# Reading antibody edits against a putative partitioning-associated protein

The target is a putative partitioning-associated protein from Gammaproteobacteria.

Target sequence: MITDIDSIGIVTPVAFKEMLATGNVESASIQVSEKGLIIVLQLGASTRILGRSRGGARCFHSVDGAASVLLQHGIYQFNVDVEGWLPRTLTRNKGRSLLGKASDDL

Starting antibody Fv, numbered sequentially along each chain: VH: QVQLQQSGAELSKPGASVKMSCKASGYTFIDYSMHWIKQRPGQGLEWIGYILLAIDYIEYNQNFKDKATLTADKSSSTAYMELSSLTSEDSAVYYCARGTDSLEYWGQGTTLTVSS VL: DIQLTQSPSSLAVSAGDNVTMSCKSSQSVFNPLQRKNFFAWYQQKPGQSPKLLIYWASTRASGVPDRFTGSGSGTDFTLTISRVQVEDLAIYYCHQQVKGNTFGGGTKLEIK

The two are predicted to dock like this:
Amino acid sequence: MITDIDSIGIVTPVAFKEMLATGNVESASIQVSEKGLIIVLQLGASTRILGRSRGGARCFHSVDGAASVLLQHGIYQFNVDVEGWLPRTLTRNKGRSLLGKASDDL
Amino acid sequence: QVQLQQSGAELSKPGASVKMSCKASGYTFIDYSMHWIKQRPGQGLEWIGYILLAIDYIEYNQNFKDKATLTADKSSSTAYMELSSLTSEDSAVYYCARGTDSLEYWGQGTTLTVSS
Amino acid sequence: DIQLTQSPSSLAVSAGDNVTMSCKSSQSVFNPLQRKNFFAWYQQKPGQSPKLLIYWASTRASGVPDRFTGSGSGTDFTLTISRVQVEDLAIYYCHQQVKGNTFGGGTKLEIK
Repeated sequence: MITDIDSIGIVTPVAFKEMLATGNVESASIQVSEKGLIIVLQLGASTRILGRSRGGARCFHSVDGAASVLLQHGIYQFNVDVEGWLPRTLTRNKGRSLLGKASDDL
Repeated sequence: QVQLQQSGAELSKPGASVKMSCKASGYTFIDYSMHWIKQRPGQGLEWIGYILLAIDYIEYNQNFKDKATLTADKSSSTAYMELSSLTSEDSAVYYCARGTDSLEYWGQGTTLTVSS
Repeated sequence: DIQLTQSPSSLAVSAGDNVTMSCKSSQSVFNPLQRKNFFAWYQQKPGQSPKLLIYWASTRASGVPDRFTGSGSGTDFTLTISRVQVEDLAIYYCHQQVKGNTFGGGTKLEIK
């Protein structure tokens, strides 16, 4: 679990697309942070977190939501490390199921 | 609409330095990489390096990391390359090129002549 | 470092002929994350800057005629020009960007 996501370098979606195109992204993974699920990028010796266009880390409340973003960028292989993550199916109650989820983006 | 306008021809002496420019227009400068490529007369293309402007990351071909220095001025949308300790082997045309999935847009080239 | 070896170094053909040229990479140029070969072909006509023809091994750049075909994967790549025209007189370079950037030595195409 990552406990200080603000100390880790953030890359914007625009920078991420360019880094992908130039072969600078070695791997991607979905991991748990104190603020939710995040996308972690390995850039040689450097580690970065996928951010939002306006700044800050992009956080997700589901693995499916984070994976959807990776698929939209054309990334089909990535790791998922969810130790300490409690998915909705393990905490779901009937009220939440009936209301549904409109967004996977935190 | 995308244009890369390179600075004019340079005539230099051995041992000197030269700095050439590549002014970009028609797109958002920091959203793309800028590459530099060398071509000696009658020879092929040789990649020098690039700068990823969004994160200020620079990568050099190992053969050029003691020769070339890449910089950029984001406010003027201009990329620069400085070549140091010039020799006759540095006489070439130098291109800038905007990178994404490929090098789709190229400047017109800057000719450098190093003569004693 | 990834090396790219082009063959032949030159060839001469008549207009209307089909032409094939090869580029071999010392290491795979396949990116497993995006499942693409980070491989491109460029055309350089005399006195001009290089022009992109093909990227991702087989995708034509905008405005490139369909007589230009890229194929191959991993380490072995081919550029085919069908019904060669006089304006195809150029040097053709292959290029990889999966790990750094490398150009091949070029294949010079002449029209008899």

All structures and binding outcomes here are computed predictions, not measurements.

## Arginine in place of light-chain Leu33

Relative to the starting sequence, would arginine in place of light-chain Leu33 be expected to raise or lower binding? Raise it, most likely.

In CDR-L1, leucine lies against target Glu26, Ser27 and Ile75 and pairs its backbone with that of target Tyr76. Arginine instead hydrogen-bonds to the backbone of target Val25 and Glu26, perhaps helped by its longer, more flexible side chain. Elsewhere, heavy-chain Asp31 gains a hydrogen bond to target Thr12. This variant becomes the parent sequence.

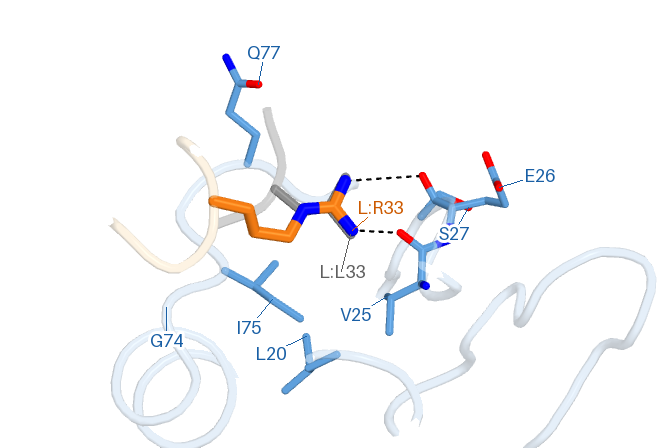
Arginine (orange) in place of light-chain Leu33 (gray), with target residues in blue, including Val25, Glu26 and Ile75. Throughout, dashed lines are the polar contacts of just the one model drawn; the description keeps to bonds found in a majority of the models.

## Proline in place of heavy-chain Asp31

How does proline in place of heavy-chain Asp31 look for binding? Very poor; predicted binding deteriorates sharply.

This CDR-H1 aspartate hydrogen-bonds to target Thr12 and rests against target Val14. The variant cannot be placed reliably on the target, so its contacts are unknown. Proline lacks a polar side chain and restricts the backbone, and either could matter.

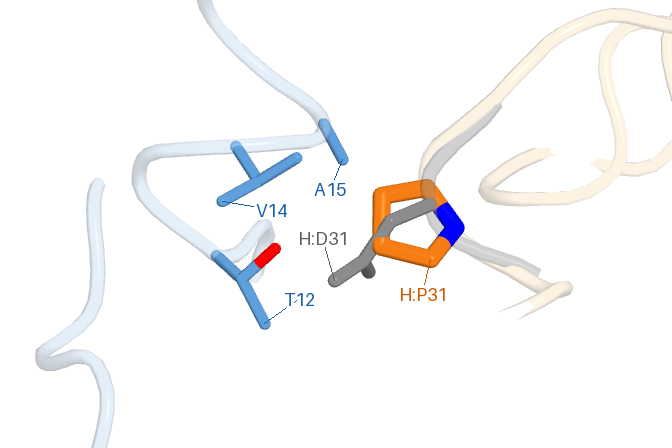
Proline in place of heavy-chain Asp31, laid onto the parent's pose near target Thr12, Val14 and Ala15.

## Valine in place of heavy-chain Ile55

True or false: with valine in place of heavy-chain Ile55, the variant is predicted to bind less tightly than the parent sequence. True, and by a wide margin.

From CDR-H2, isoleucine nestles against target Met19, Leu43, Ser46 and Arg48. Valine is only one carbon smaller, yet no dependable bound structure emerges. This partly hydrophobic patch may need the full reach of isoleucine.

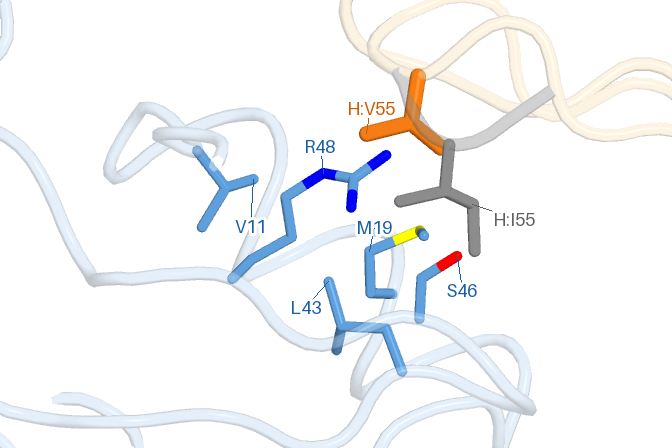
Valine in place of heavy-chain Ile55, beside target Met19, Leu43, Ser46 and Arg48.

## Arginine in place of heavy-chain Ser33

Would arginine in place of heavy-chain Ser33 be expected to raise or lower binding relative to the parent sequence? Lower it, most likely.

This CDR-H1 serine hydrogen-bonds to target Glu18 through both backbone and side chain. Arginine offers a complementary charge, but its position in the complex is uncertain. Its bulk plausibly prevents the close approach that serine allows.

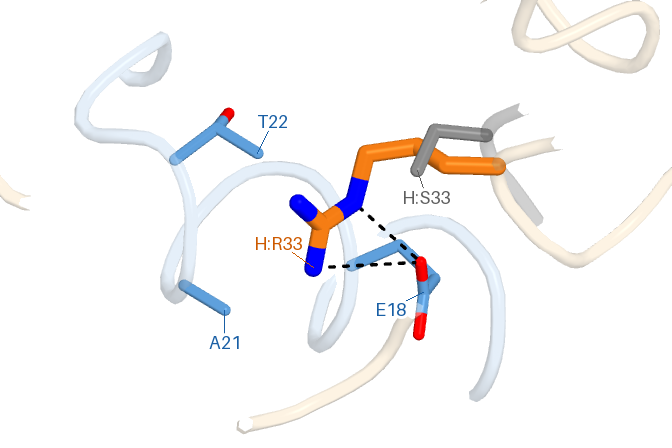
Arginine in place of heavy-chain Ser33, with target Glu18, Ala21 and Thr22.

## Valine in place of light-chain Arg33

What is the outlook for binding with valine in place of light-chain Arg33? Poor; modelled binding weakens.

Valine touches target Val25 and Ile75 but gives up arginine's hydrogen bonds to the target backbone. The bond from heavy-chain Asp31 to target Thr12 also disappears. A short, branched side chain seems less suited to this site, and arginine stays.

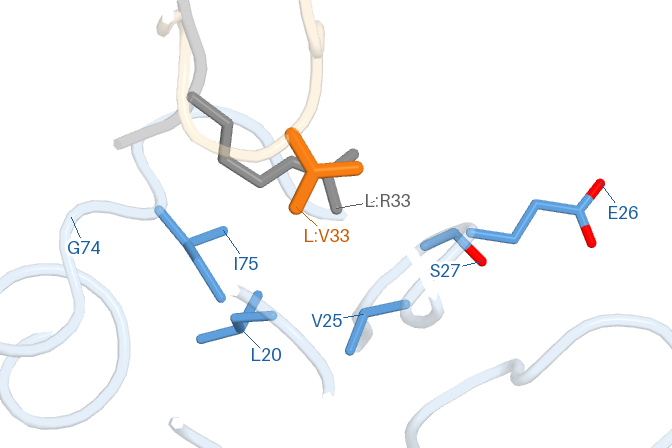
Valine in place of light-chain Arg33, near target Val25, Glu26 and Ile75.

## Glutamine in place of heavy-chain Tyr57

True or false: glutamine in place of heavy-chain Tyr57 gives weaker predicted binding than the parent sequence. False; the two are roughly equal.

The CDR-H2 tyrosine only grazes target Asn24. Glutamine hydrogen-bonds to that residue, while heavy-chain Leu52 loses contact with it. The gain and loss may cancel, and the edit is not carried forward.

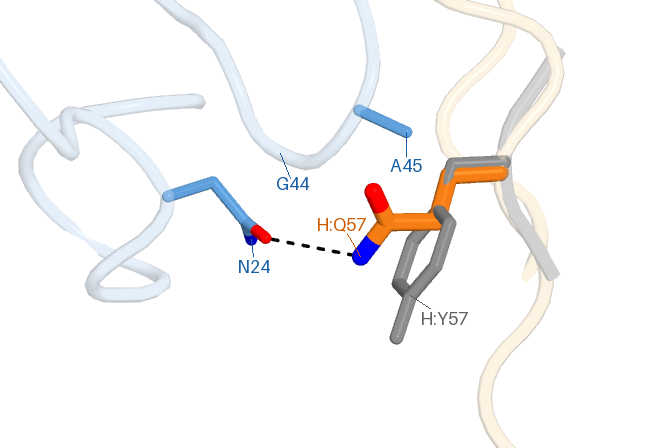
Glutamine in place of heavy-chain Tyr57, with target Asn24, Gly44 and Ala45.

## Asparagine in place of heavy-chain Asp31

Compared with the parent sequence, should asparagine in place of heavy-chain Asp31 raise or lower predicted binding? Lower it, most likely.

Asparagine preserves the contact with target Val14 but loses the hydrogen bond to target Thr12. Heavy-chain Tyr50 and Leu52 also let go of target Thr22, although the light chain gains contacts. Since the side chains are similar in shape, aspartate's charged carboxylate may be the better partner for the threonine.

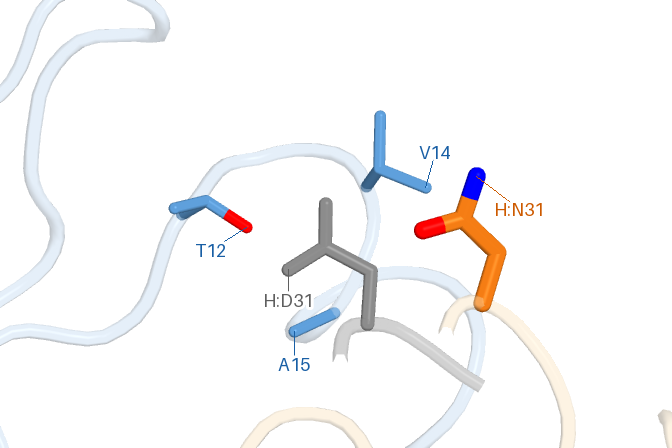
Asparagine in place of heavy-chain Asp31, beside target Thr12, Val14 and Ala15.

## Isoleucine in place of heavy-chain Leu52

How does isoleucine in place of heavy-chain Leu52 look for binding? Very poor; computed binding falls steeply.

Leucine, in CDR-H2, sits against target Met19, Thr22 and Asn24. Its isomer yields no trustworthy arrangement with the target. Both are hydrophobic, so shape is the likelier cause: isoleucine branches right beside the backbone, where there may be little room.

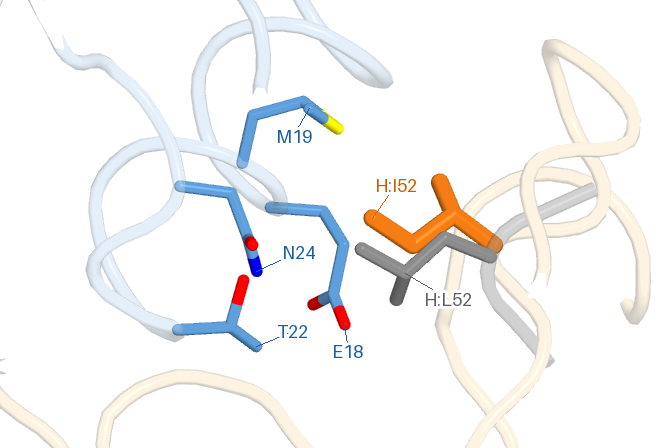
Isoleucine in place of heavy-chain Leu52, near target Met19, Thr22 and Asn24.

## Phenylalanine in place of heavy-chain Leu52

True or false: with phenylalanine in place of heavy-chain Leu52, the variant is expected to bind less tightly than the parent sequence. False; it is predicted to bind far more tightly.

Where leucine meets target Met19, Thr22 and Asn24, the ring lies along the target helix at Ala15, Glu18 and Met19. Nearby, heavy-chain Ile55 gains a backbone hydrogen bond to target Arg48, and heavy-chain Asp56 forms a salt bridge with the same arginine. The broad ring probably covers the helix better and helps seat the loop. This variant becomes the parent sequence.

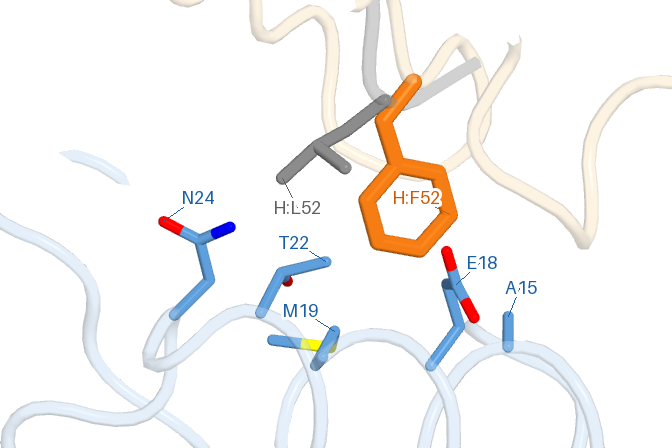
Phenylalanine in place of heavy-chain Leu52, with target Ala15, Glu18, Met19, Thr22 and Asn24.

## Alanine in place of light-chain Arg35

Relative to the parent sequence, would alanine in place of light-chain Arg35 be expected to raise or lower binding? Lower it greatly, most likely.

This CDR-L1 arginine merely brushes target Tyr76, yet the alanine variant has no reliable placement on the target. So faint a contact does not explain so large a loss.

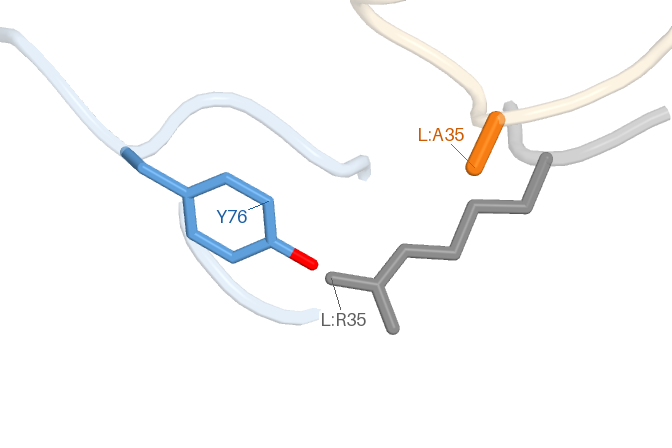
Alanine in place of light-chain Arg35, beside target Tyr76.

## Glutamine in place of heavy-chain Tyr50

How does binding fare with glutamine in place of heavy-chain Tyr50? Badly; it is predicted to be much weaker.

The CDR-H2 tyrosine leans on target Thr22 and hydrogen-bonds to target Asn24. Glutamine scarcely reaches that asparagine, the antibody shifts, and heavy-chain Asp31 loses its bond to target Thr12. Tyrosine's rigid ring may hold a polar group at a distance glutamine cannot match.

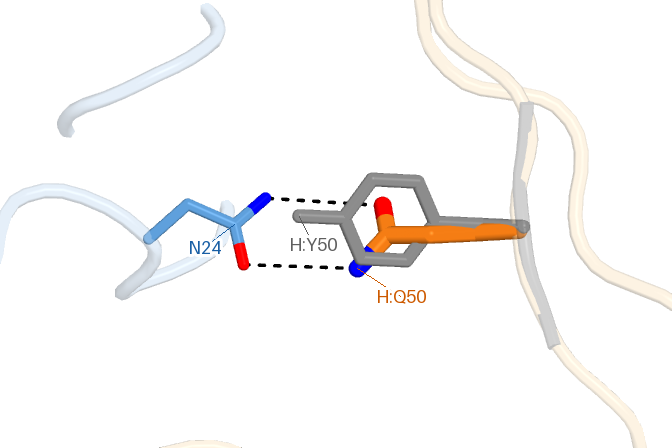
Glutamine in place of heavy-chain Tyr50 near target Asn24, with the parent laid onto the new pose.

## Arginine in place of heavy-chain Tyr50

True or false: arginine in place of heavy-chain Tyr50 leaves modelled binding weaker than in the parent sequence. True, far weaker.

Arginine keeps the contact with target Thr22 but not the hydrogen bond to target Asn24, and heavy-chain Asp31 and Phe52 both lose touch with target Ala15. Length alone appears insufficient. Both replacements suggest that the site favors tyrosine's combination of ring and hydroxyl.

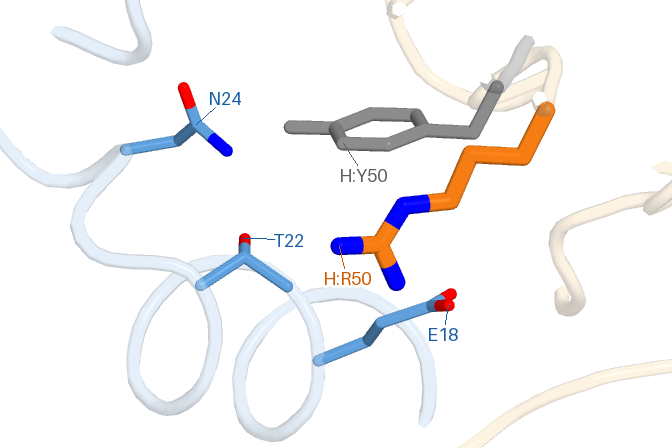
Arginine in place of heavy-chain Tyr50, with target Glu18, Thr22 and Asn24.

## Glycine in place of heavy-chain Thr100

Would glycine in place of heavy-chain Thr100 be expected to raise or lower binding compared with the parent sequence? Raise it, most likely.

In CDR-H3, threonine makes only glancing contact with target Glu18 and Ala21. Glycine hydrogen-bonds to that glutamate through its backbone, perhaps because losing the side chain lets the loop turn or approach more freely. Light-chain Arg33 and Gln34 also gain contact with target Ile75 and Leu20, respectively. The edit joins the parent sequence.

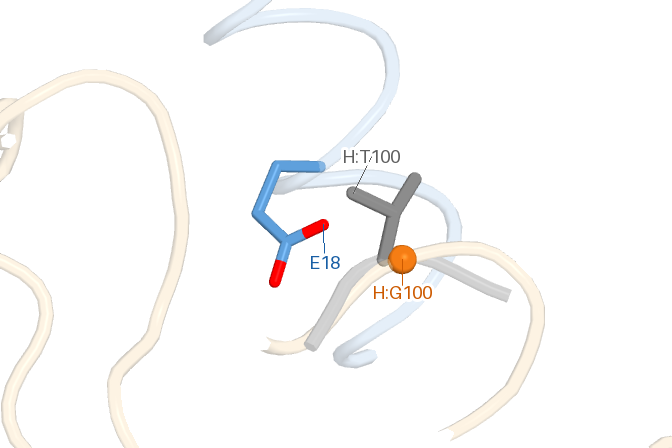
Glycine in place of heavy-chain Thr100, beside target Glu18.

## Glutamine in place of heavy-chain Asp56

How does glutamine in place of heavy-chain Asp56 look for binding? Unremarkable, with predicted binding about unchanged.

The salt bridge from this CDR-H2 aspartate to target Arg48 gives way to a marginal contact. Surface charge pairs often contribute little because water competes for both partners, which may be the case here. The parent sequence keeps aspartate.

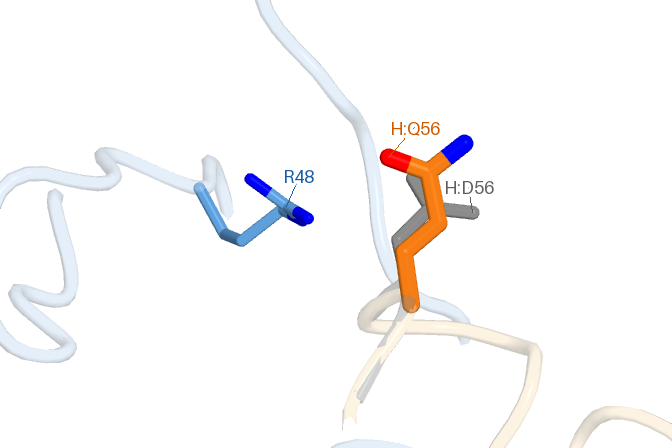
Glutamine in place of heavy-chain Asp56, near target Arg48.

## Aspartate in place of heavy-chain Phe52

True or false: with aspartate in place of heavy-chain Phe52, the variant is predicted to bind less tightly than the parent sequence. True, much less tightly.

Phenylalanine covers target Ala15, Glu18 and Met19, whereas aspartate produces no credible bound arrangement. The edit presumably removes hydrophobic packing while bringing a negative charge close to the target's glutamate.

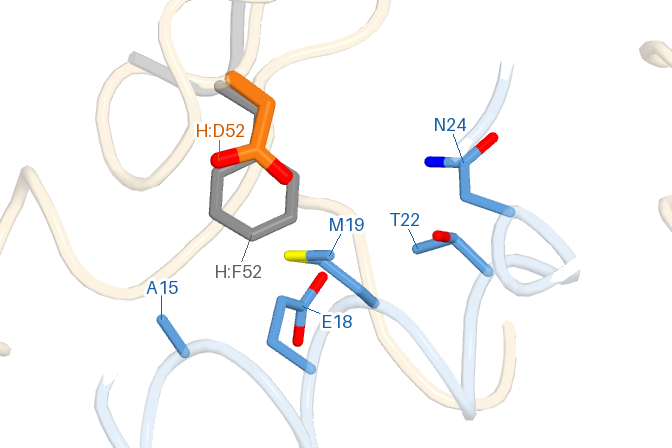
Aspartate in place of heavy-chain Phe52, with target Ala15, Glu18 and Met19.

## Asparagine in place of light-chain Gln34

Relative to the parent sequence, would asparagine in place of light-chain Gln34 be expected to raise or lower binding? Neither; it would likely leave binding much the same.

This CDR-L1 glutamine rests on target Leu20 and hydrogen-bonds to the backbone of target His73. The shorter asparagine loses that bond and only skims the leucine, suggesting that these contacts contribute little. Glutamine is retained.

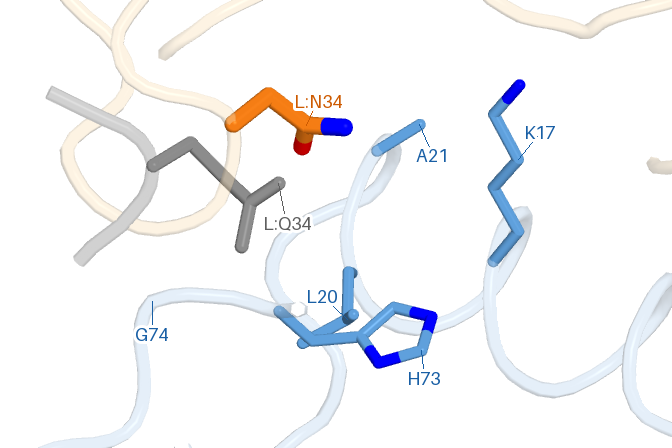
Asparagine in place of light-chain Gln34, beside target Leu20 and His73.

## Lysine in place of light-chain Arg33

What are the prospects for binding with lysine in place of light-chain Arg33? Unremarkable; computed binding holds about level.

In the current parent sequence, arginine hydrogen-bonds to the backbone of target Val25 and touches target Ile75. Lysine bonds to the backbone of target Val25 and Glu26. Also long and flexible, it appears to fill the same role, though it is not adopted.

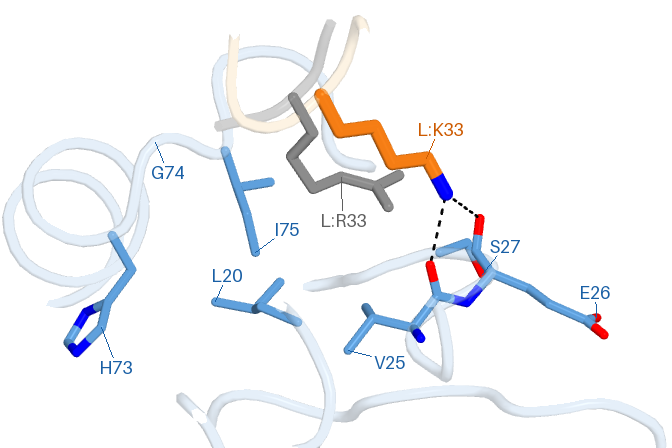
Lysine in place of light-chain Arg33, near target Val25, Glu26 and Ile75.

## Methionine in place of light-chain Arg33

True or false: methionine in place of light-chain Arg33 gives weaker predicted binding than the parent sequence. False; the two are roughly equal.

Methionine loses arginine's hydrogen bond to target Val25 but lies against target Val25, Ser27 and Ile75, and its backbone pairs with that of target Tyr76. Positive charge therefore seems dispensable. Arginine, lysine and methionine share a long, flexible stem that leucine and valine lack. The parent sequence is unchanged.

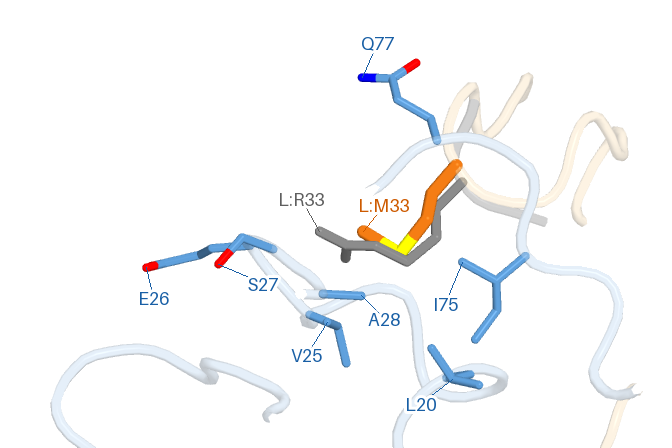
Methionine in place of light-chain Arg33 near target Val25, Ser27 and Ile75, with the parent laid onto the new pose.

## The resulting design and the target's preferences

The best design overall carries arginine in place of light-chain Leu33, phenylalanine in place of heavy-chain Leu52 and glycine in place of heavy-chain Thr100. It is predicted to bind far better than the start, and its interface is modelled with confidence.

Final sequence: VH: QVQLQQSGAELSKPGASVKMSCKASGYTFIDYSMHWIKQRPGQGLEWIGYIFLAIDYIEYNQNFKDKATLTADKSSSTAYMELSSLTSEDSAVYYCARGGDSLEYWGQGTTLTVSS VL: DIQLTQSPSSLAVSAGDNVTMSCKSSQSVFNPRQRKNFFAWYQQKPGQSPKLLIYWASTRASGVPDRFTGSGSGTDFTLTISRVQVEDLAIYYCHQQVKGNTFGGGTKLEIK

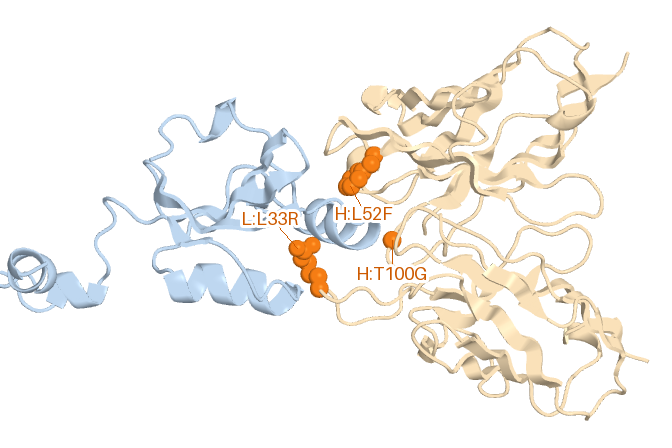
The whole final complex, with the target pale blue, the antibody pale orange and the side chains that differ from the start as orange spheres.

The predictions favor a heavy chain that fits closely around the target helix bearing Glu18. That means phenylalanine at heavy-chain position 52 to cover the helix, and small residues, heavy-chain Ser33 and Gly100, to hydrogen-bond to the glutamate. Around this core, they favor heavy-chain Asp31 for target Thr12, heavy-chain Tyr50 for target Thr22 and Asn24, and heavy-chain Ile55 for the hydrophobic patch at target Met19 and Leu43.

On the light chain, they favor a long, flexible side chain at position 33, charged or not, and keeping Arg35, for reasons the contacts leave unclear. Light-chain Gln34 and heavy-chain Asp56 and Tyr57 each tolerate the one amide replacement tried.

The predictions disfavor leucine or valine at light-chain position 33 and alanine at light-chain position 35. On the heavy chain, they argue against proline or asparagine at 31, bulky arginine at 33, glutamine or arginine at 50, isoleucine or aspartate at 52, and the shorter valine at 55.